The target is toluene-4-monooxygenase system protein D.

Target sequence: MKTVEKLEEGLVGPVLRGVDADIIDAVIAAAEIDNPDREVVVEDRGGYVRVHARGRFRLTRETMERILGRPFELRELEPSLSAFAGHVETGDEEWVWRLHTAAREG

Starting minibinder sequence: GELSDEELRRLAEEAARGDEEVARRFLEALREYIARRGYGNYLEERDGILELVVEPPPDYDHEIFDFIIELAVIASRGRRVRLRIEPQ

Predicted structure:
């Protein structure tokens, strides 16, 4: 049984507000490529864009470079990454947003 | 005594300049705003950034949520604060 009205349940990923629209557009395009096993949800709210997937959202340097057509380091996302849902693990080659693996601590 | 939406936005813009104390004042005001609207919230610090963690209530108002995010996005330009959304 689905719970259609719980759209925020388990969604993780970046919230972007760009001074650089090319980077934001690249993240949106990369999301489908780097997360082929799950539905990517993009919400454009005029002032920011949420790019999410349920449970796990991955973004790779390789895909970003391919889309942008230039060298790219994932830390270049930081000026555009104003918020995010879940927890992020950062590395040189990929950033992965995930649900918290432990029960919520009060 | 409550800050208006405009005053809260102005405080976010001041926090965007990068002053740590102003950023903390902004987060305190934002926490009061969202607590009145049913959001769970707490602060963490990671790598020198104050993270405001918010837990939207199940029936959250979409426009209020958008406003919260917009303010956090403005304030985050100062590199002192960031919003983290805890999924339901």
């Amino acid at each position: 049984m689905k719970t259609v009205e719980k759209l925020e349940e388990g969604l993780v990923g970046p919230v972007l507000r760009g001074v650089d629209a090319d980077i934001i557009d690249a993240v949106i395009a990369a999301a489908e490529i780097d997360n082929p096993d799950r539905e990517v949800v993009v919400e454009d709210r005029g002032g920011y864009v949420r790019v999410h997937a349920r449970g796990r959202f991955r973004l790779t340097r390789e895909t970003m470079e391919r889309i942008l057509g230039r060298p790219f380091e994932l830390r270049e996302l930081e000026p555009s990454l104003s918020a995010f849902a879940g927890h992020v693990e950062t590395g040189d080659e990929e950033w992965v947003w995930r649900l918290h693996t432990a029960a919520r601590e009060g | 005594g409550e800050l208006s939406d405009e005053e809260l936005r102005r405080l976010a813009e001041e926090a965007a300049r990068g002053d740590e104390e102003v950023a903390r004042r902004f987060l305190e005001a934002l926490r009061e705003y969202i607590a009145r609207r049913g959001y769970g919230n707490y602060l963490e610090e990671r790598d020198g950034i104050l993270e405001l963690v918010v837990e939207p209530p199940p029936d959250y108002d979409h426009e209020i949520f958008d406003f919260i995010i917009e303010l956090a996005v403005i304030a985050s330009r100062g590199r002192r604060v960031r919003l983290r959304i805890e999924p339901q």

All structures and effects on binding described here are a prediction model's estimates, not measurements.

## Variant 1: R82E, R84E, P87D

Three swaps add acids in and just beyond the binder's third strand. Arg82 and Arg84 lie against target Phe84, with Arg84 also meeting target Gly86 and hydrogen bonding to His87. Binder Pro87 sits among target Gly10, Leu11, Gly86 and Leu99.

In predicted binding, the variant falls far short of its parent, the starting design, and has no reliable placement on the target. The carboxylates probably suit this largely nonpolar surface poorly, though no single swap can be blamed.

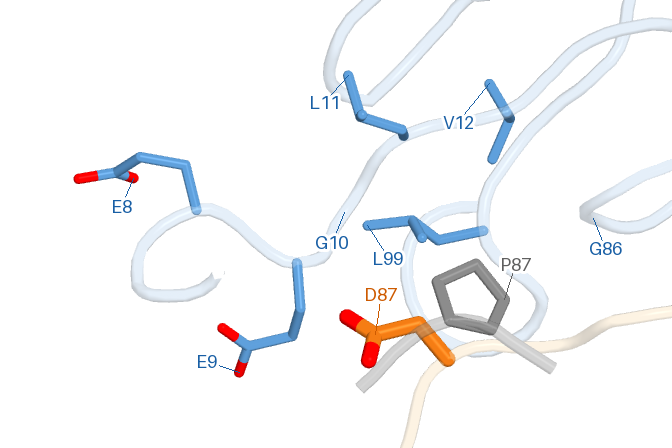
P87D near target Gly10, Leu11, Gly86 and Leu99, with the old side chain in gray, the new one in orange and target residues in blue. Dashes in these pictures mark polar contacts in a single prediction; the description keeps to bonds found in a majority of the models.

## Variant 2: F65L

Phe65, on the binder's third helix, only grazes target Glu8 and Arg50. With F65L, the interaction is predicted to be favoured, and this variant becomes the parent.

Leu65 makes no lasting target contact. Binder Ile69 now reaches target Arg50, while Tyr60 and Pro87 lose their packing against target Glu8 and Leu11 respectively. A smaller hydrophobic side chain may let the helix settle more comfortably.

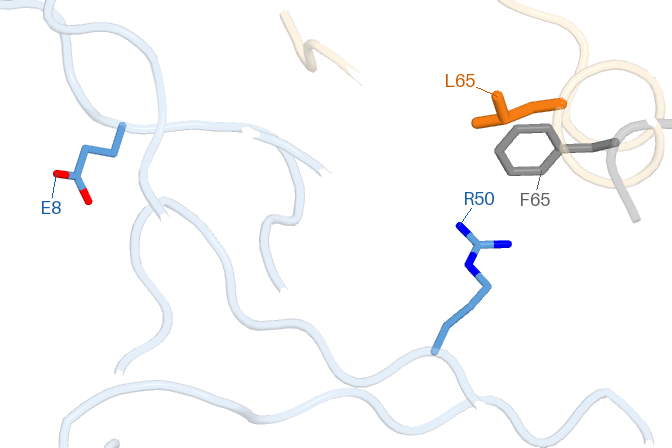
F65L beside target Glu8 and Arg50.

## Variant 3: R82K

R82K keeps the charge of a third-strand residue that rests on target Phe84. The modelled interaction suffers, and the parent stays.

Lys82 leaves the ring and only brushes target Leu81 and Ser82. Positive charge alone seems insufficient, perhaps because arginine's flat guanidinium group lies against an aromatic ring better than lysine's amine does.

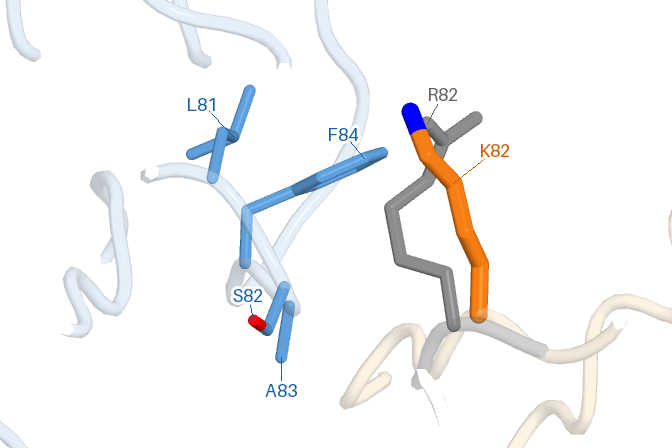
R82K with target Leu81, Ser82, Ala83 and Phe84.

## Variant 4: I85L

Binder Ile85 pairs its backbone with target Phe84 and Gly86 and sets its side chain against Ala85. For I85L, predicted binding deteriorates relative to the parent.

Leu85 keeps those contacts, but the third helix changes its hold. Binder Ile69, Val73 and Arg77 lose packing with target Arg50, Tyr48 and Arg17 respectively, while Asp66 engages target Tyr48. Beta-branched isoleucine favours strands and may also support the helix better.

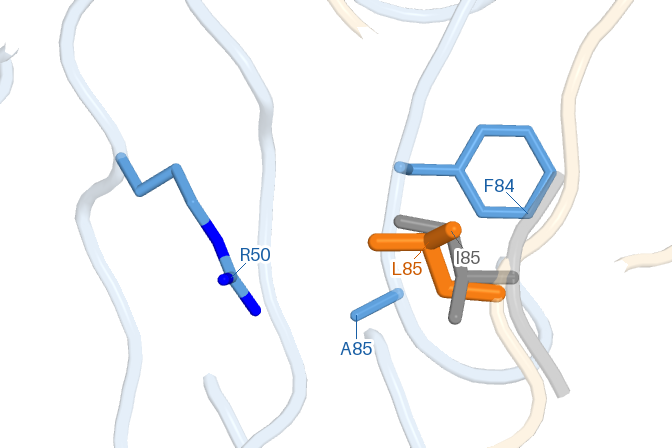
I85L with target Arg50, Phe84 and Ala85.

## Variant 5: V73D

V73D puts a charge on the third helix where valine touches target Arg17, Tyr48 and Ser82. After the swap, the expected affinity is lower.

Asp73 forms a salt bridge with target Arg17 and a hydrogen bond with Ser82, but leaves Tyr48. Among other rearrangements, binder Ser76 loses its own bond to target Ser82. The new polar contacts apparently do not repay these losses and the cost of partly burying a carboxylate.

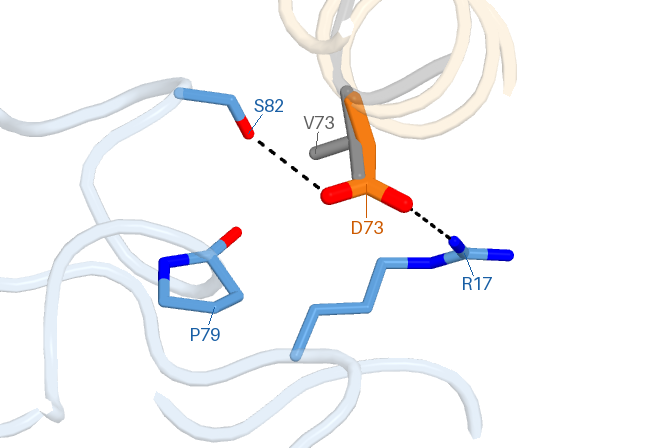
V73D near target Arg17, Pro79 and Ser82, with the old binder laid onto the new pose.

## Variant 6: I69A

I69A trims a third-helix side chain that lies against target Tyr48 and Arg50. The variant is predicted to underperform the parent by a wide margin.

No dependable binding arrangement emerges. Alanine is probably too short to cover the tyrosine ring, leaving a gap between the helix and the target's sheet.

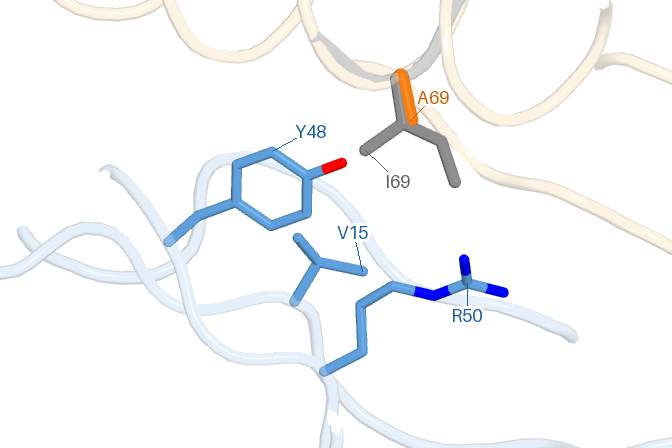
I69A near target Val15, Tyr48 and Arg50, with the variant laid onto the parent's pose.

## Variant 7: I49L

Ile49 sits on the binder's second strand and has no persistent contact with the target. With I49L, the computed interaction is strongly favoured, and the swap is carried forward.

Leu49 also stays clear of the target, and the only gain is that binder Tyr60 again meets target Glu8. The contacts do not explain so large an effect, though better packing within the binder might.

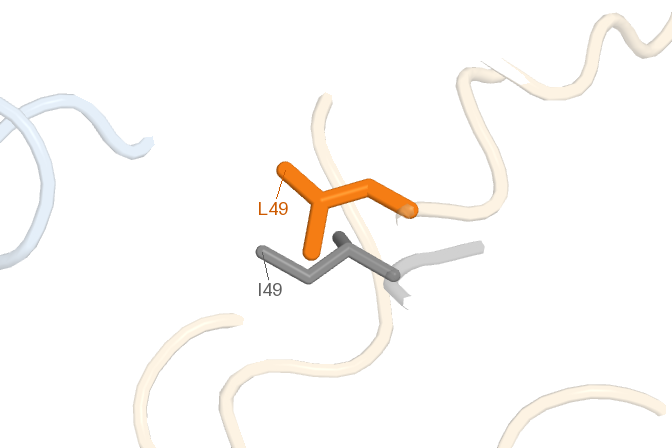
I49L, with no target residue close enough to draw.

## Variant 8: V73L

V73L lengthens the helix residue that meets target Arg17, Tyr48 and Ser82, keeping it hydrophobic. The predicted interaction suffers.

Leu73 touches target Arg17, Ser82 and Ala83 but no longer Tyr48. The binder shifts, and its Tyr60 and Arg77 lose packing with target Glu8 and Arg17 respectively. Together with V73D, this suggests a site that prefers something both compact and nonpolar.

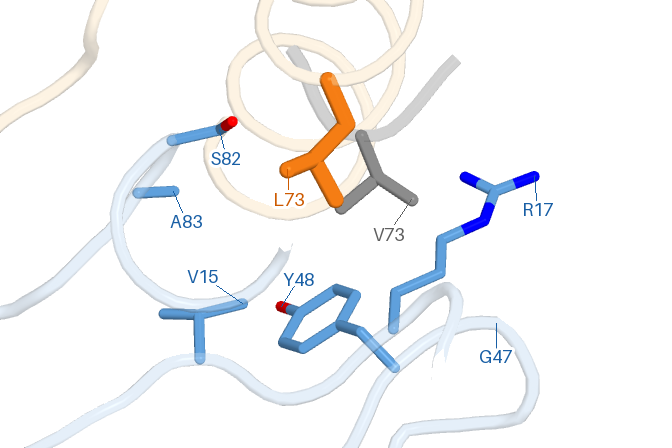
V73L among target Arg17, Tyr48, Ser82 and Ala83.

## Variant 9: I69V, R77D, Q88R

In the parent, Ile69 rests on target Tyr48, Arg77 lies against the like-charged target Arg17, and the terminal Gln88 makes a backbone hydrogen bond with target Glu8. With all three swapped, modelled binding deteriorates sharply.

Val69 still reaches target Tyr48, although binder Val73 no longer does. Asp77 forms a salt bridge with target Arg17, while Arg88 loses the backbone bond and merely skims target Leu7 and Gly10. The new charge pair seems unable to offset the losses, which cannot be assigned to one swap.

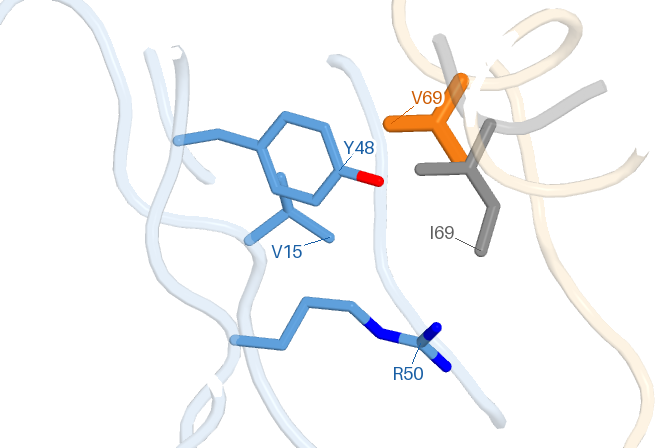
I69V with target Val15, Tyr48 and Arg50.

## Variant 10: S76T

Ser76, on the third helix, sits against target Ser82 and hydrogen bonds to it. After S76T, predicted affinity is much lower.

Thr76 retains a hydroxyl but loses the bond and hardly reaches target Ser82. Binder Tyr60 also stops packing against target Glu8. The added methyl group probably keeps the hydroxyl from lining up, and beta branching is less comfortable in a helix.

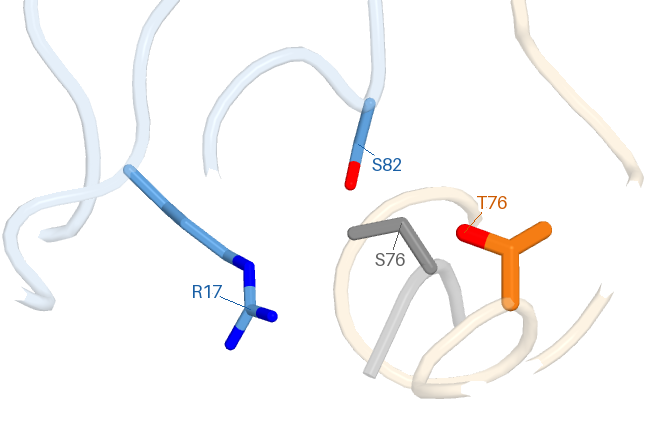
S76T beside target Arg17 and Ser82.

## Variant 11: D66H, I69V, P87S

Binder Asp66 forms a salt bridge with target Arg45, Ile69 covers target Tyr48, and Pro87 nestles against target Gly10, Gly86 and Leu99. When all three change, the computed interaction suffers heavily.

The variant cannot be placed with confidence. Removing a charge pair while reducing two nonpolar contacts may loosen helix and tail together, but the individual effects are unresolved.

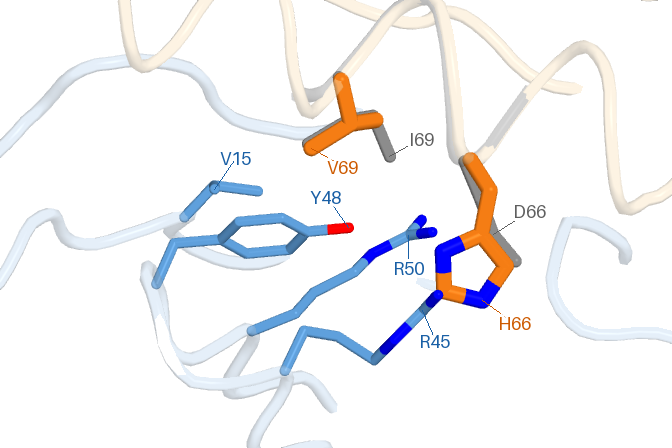
D66H and I69V near target Arg45, Tyr48 and Arg50, with the variant laid onto the parent's pose.

## Variant 12: S76Q

S76Q puts a longer polar side chain in place of the binder serine that bonds to target Ser82. Relative to the parent, predicted binding deteriorates greatly.

Gln76 touches target Ser82 without the hydrogen bond. New bonds from binder Arg46 to target His87 and from Asp66 to target Tyr48 do not compensate. As with threonine, the likely problem is that this close approach needs serine's small size and precisely placed hydroxyl.

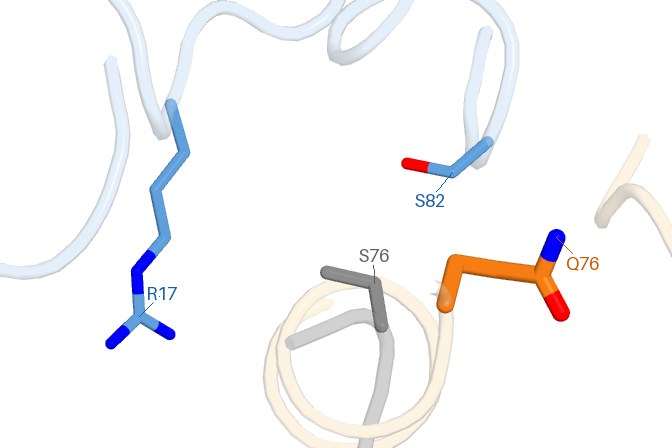
S76Q beside target Arg17 and Ser82.

## Variant 13: R84T

Binder Arg84 stretches across target Phe84 and Gly86 and hydrogen bonds to His87. After R84T, the expected affinity is far lower.

The model finds no convincing docked position. Threonine suits a strand, but it presumably lacks the reach to supply both arginine's packing and its hydrogen bond.

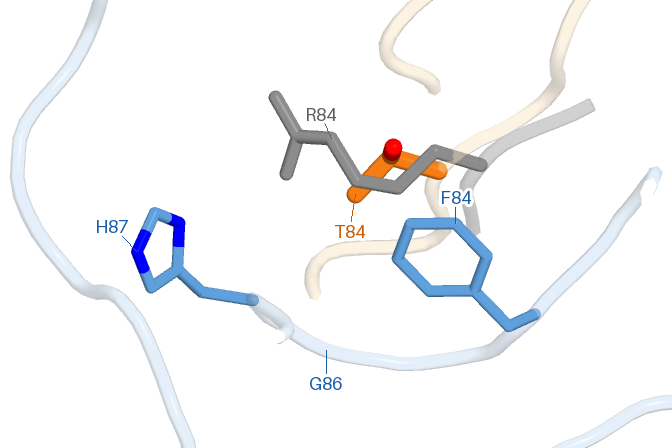
R84T with target Phe84, Gly86 and His87.

## Variant 14: L83F, I85R, E86L

Binder Leu83 and Ile85 pair their backbones with the target strand from Ser82 to Gly86, and their side chains cover target Ala83 and Ala85. Binder Glu86 hydrogen bonds to target His87. In modelled binding, the triple variant greatly underperforms the parent.

Its position on the target is uncertain. A bulky ring and a charge in place of two aliphatic side chains could disrupt strand pairing, and leucine cannot make glutamate's side-chain bond. Any of the three may contribute.

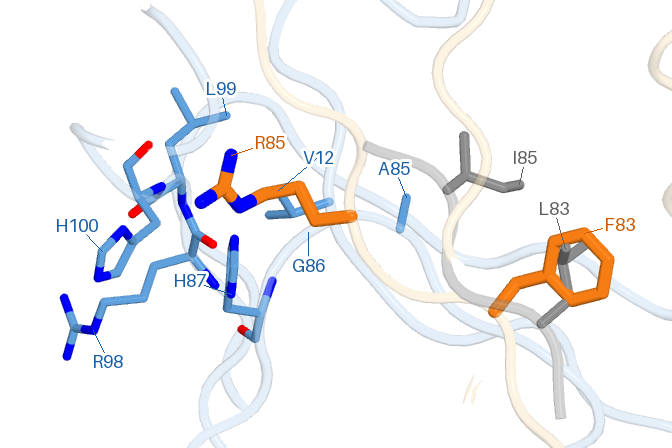
I85R and L83F near target Val12, Ala85, Gly86 and Leu99, with the variant laid onto the parent's pose.

## Variant 15: Y39W, E45R, R77A

Binder Tyr39, in a loop, and Glu45, on the first strand, make no sustained target contact, while Arg77 lies against target Arg17. The predicted interaction benefits from the three swaps, and all pass into the parent.

The binder's new Trp39 and Arg45 remain off the interface, and Ala77 only grazes target Arg17. Relief of repulsion between arginines is a plausible reason, but R77A is not tested alone, and variant 9 also removes that repulsion, alongside other swaps, with no net gain.

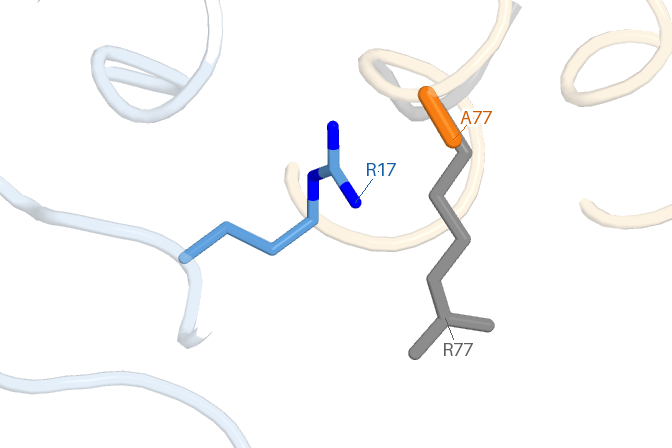
R77A beside target Arg17.

## Variant 16: R46G, D66I, R84F

Binder Arg46 brushes target Val88, Asp66 pairs with target Arg45, and Arg84 lies over target Phe84 while bonding to His87 and the Gly86 backbone. With these three replaced, the interaction is predicted to be strongly disfavoured.

No trustworthy complex results. Isoleucine and phenylalanine cannot reproduce the polar contacts, and glycine may loosen the binder's first strand, so several causes are possible.

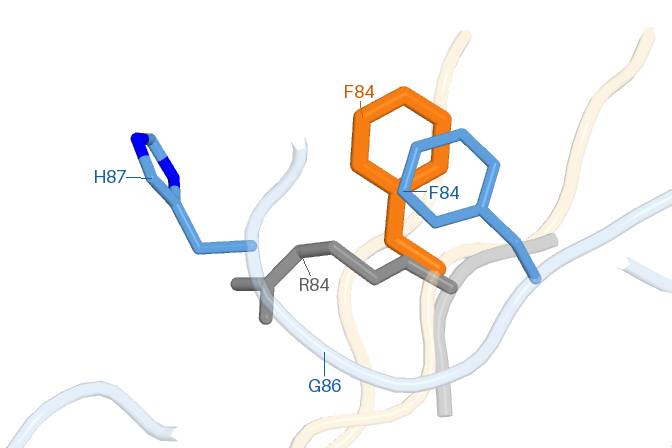
R84F with target Phe84, Gly86 and His87.

## Variant 17: L83I

Binder Leu83 rests on target Ala83 and makes backbone hydrogen bonds with target Ser82 and Phe84. With L83I, the modelled interaction suffers severely.

Ile83 keeps the bond to target Phe84 but loses both the Ser82 bond and the Ala83 packing. Moving the branch closer to the backbone probably spoils the fit at this end of the paired strands.

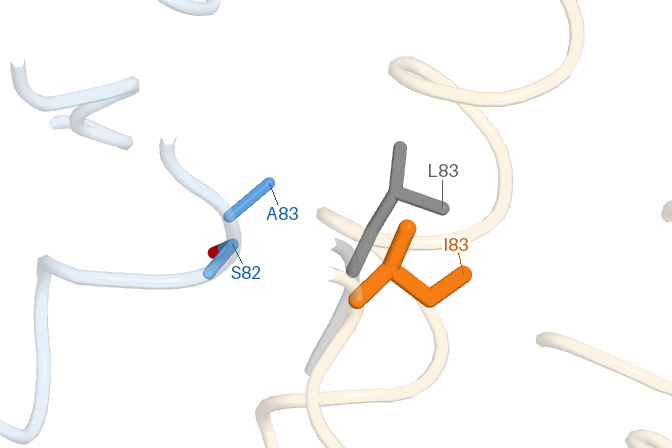
L83I beside target Ser82 and Ala83.

## Variant 18: E51R

E51R reverses the charge of a second-strand residue in slight contact with target Phe84. Predicted binding persists essentially unchanged, and the swap is not kept.

Arg51 settles against target Phe84, and binder Arg82 gains a salt bridge to target Glu78 and hydrogen bonds to the backbones of Glu78 and Leu81. These additions bring no evident benefit, perhaps because such polar contacts compete with water.

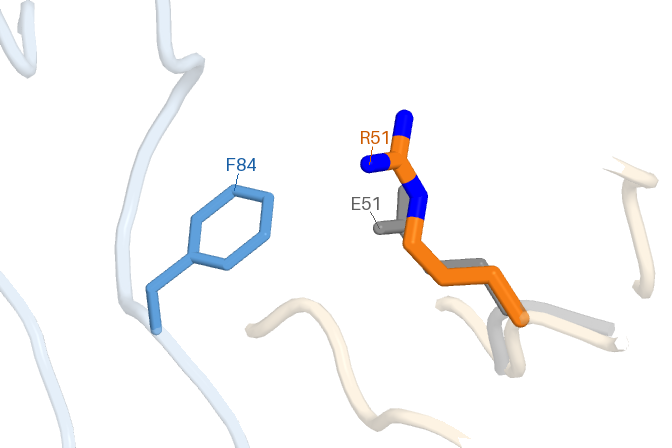
E51R beside target Phe84.

## Variant 19: E51D, R79P, Q88N

Binder Glu51 skims target Phe84, the loop residue Arg79 leans on target Pro79, and Gln88 now rests against target Glu9. After the three swaps, computed affinity is lower, and the parent is retained.

Asp51 remains marginal, the binder's new proline has no stable target contact, and Asn88 only brushes target Glu9 and Gly10. Binder Ser76 gains a hydrogen bond to target Arg17. Reduced packing at both ends of the third strand may explain the decline, though the swaps are not separated.

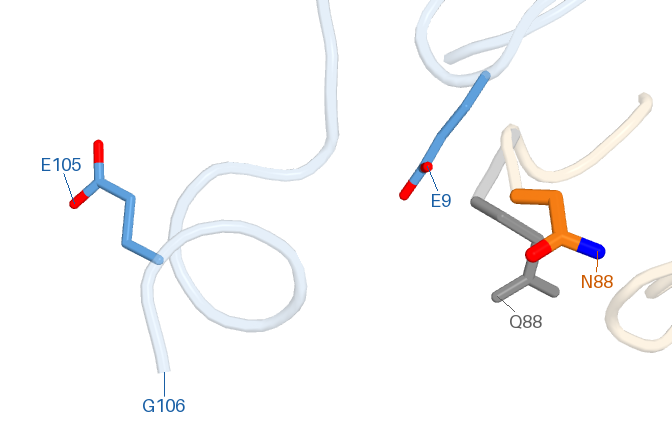
Q88N near target Glu9, Glu105 and Gly106.

## The resulting design

The best design is variant 15, which carries Y39W, E45R, I49L, F65L and R77A. It is predicted to bind far better than the starting design, with a confidently modelled interface.

Final sequence: GELSDEELRRLAEEAARGDEEVARRFLEALREYIARRGWGNYLERRDGLLELVVEPPPDYDHEILDFIIELAVIASAGRRVRLRIEPQ

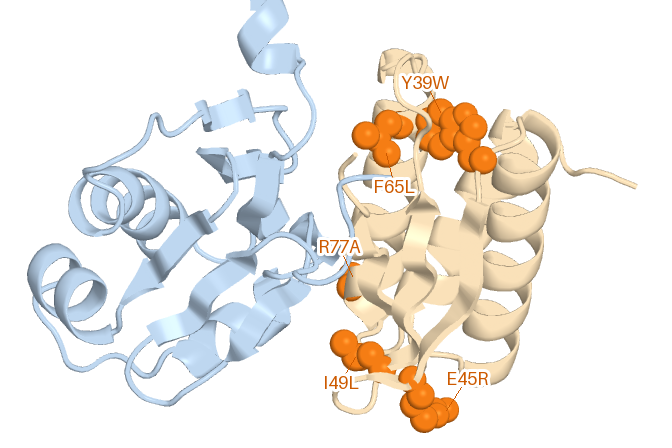
The whole final complex, with the target in pale blue, the binder in pale orange and side chains that differ from the start as orange spheres.

## What the target wants from a binder

The predictions favour a binder strand paired with the target's backbone from Ser82 to Gly86. On that binder strand, Leu83 and Ile85 cover the target's alanines, and their shape matters enough that neither accepts the other's isomer without a predicted loss. Binder Arg82 and Arg84 supply long side chains over target Phe84, with Arg84 also bonding to target His87.

On the neighbouring helix, the predictions favour a substantial hydrophobic residue at 69 against target Tyr48, a compact valine at 73, and serine at 76 to bond with target Ser82. Binder Asp66, paired with target Arg45, and Pro87, against target Leu99, also look worth keeping, although both are changed only alongside other swaps.

The changes to avoid are shortening binder Ile69 or Arg84, enlarging Val73 or Ser76, and trading nonpolar packing for a charge, even one that makes a salt bridge. The predicted gains come from outside these central contacts: leucines at binder positions 49 and 65, and possibly a small neutral residue at 77 opposite target Arg17.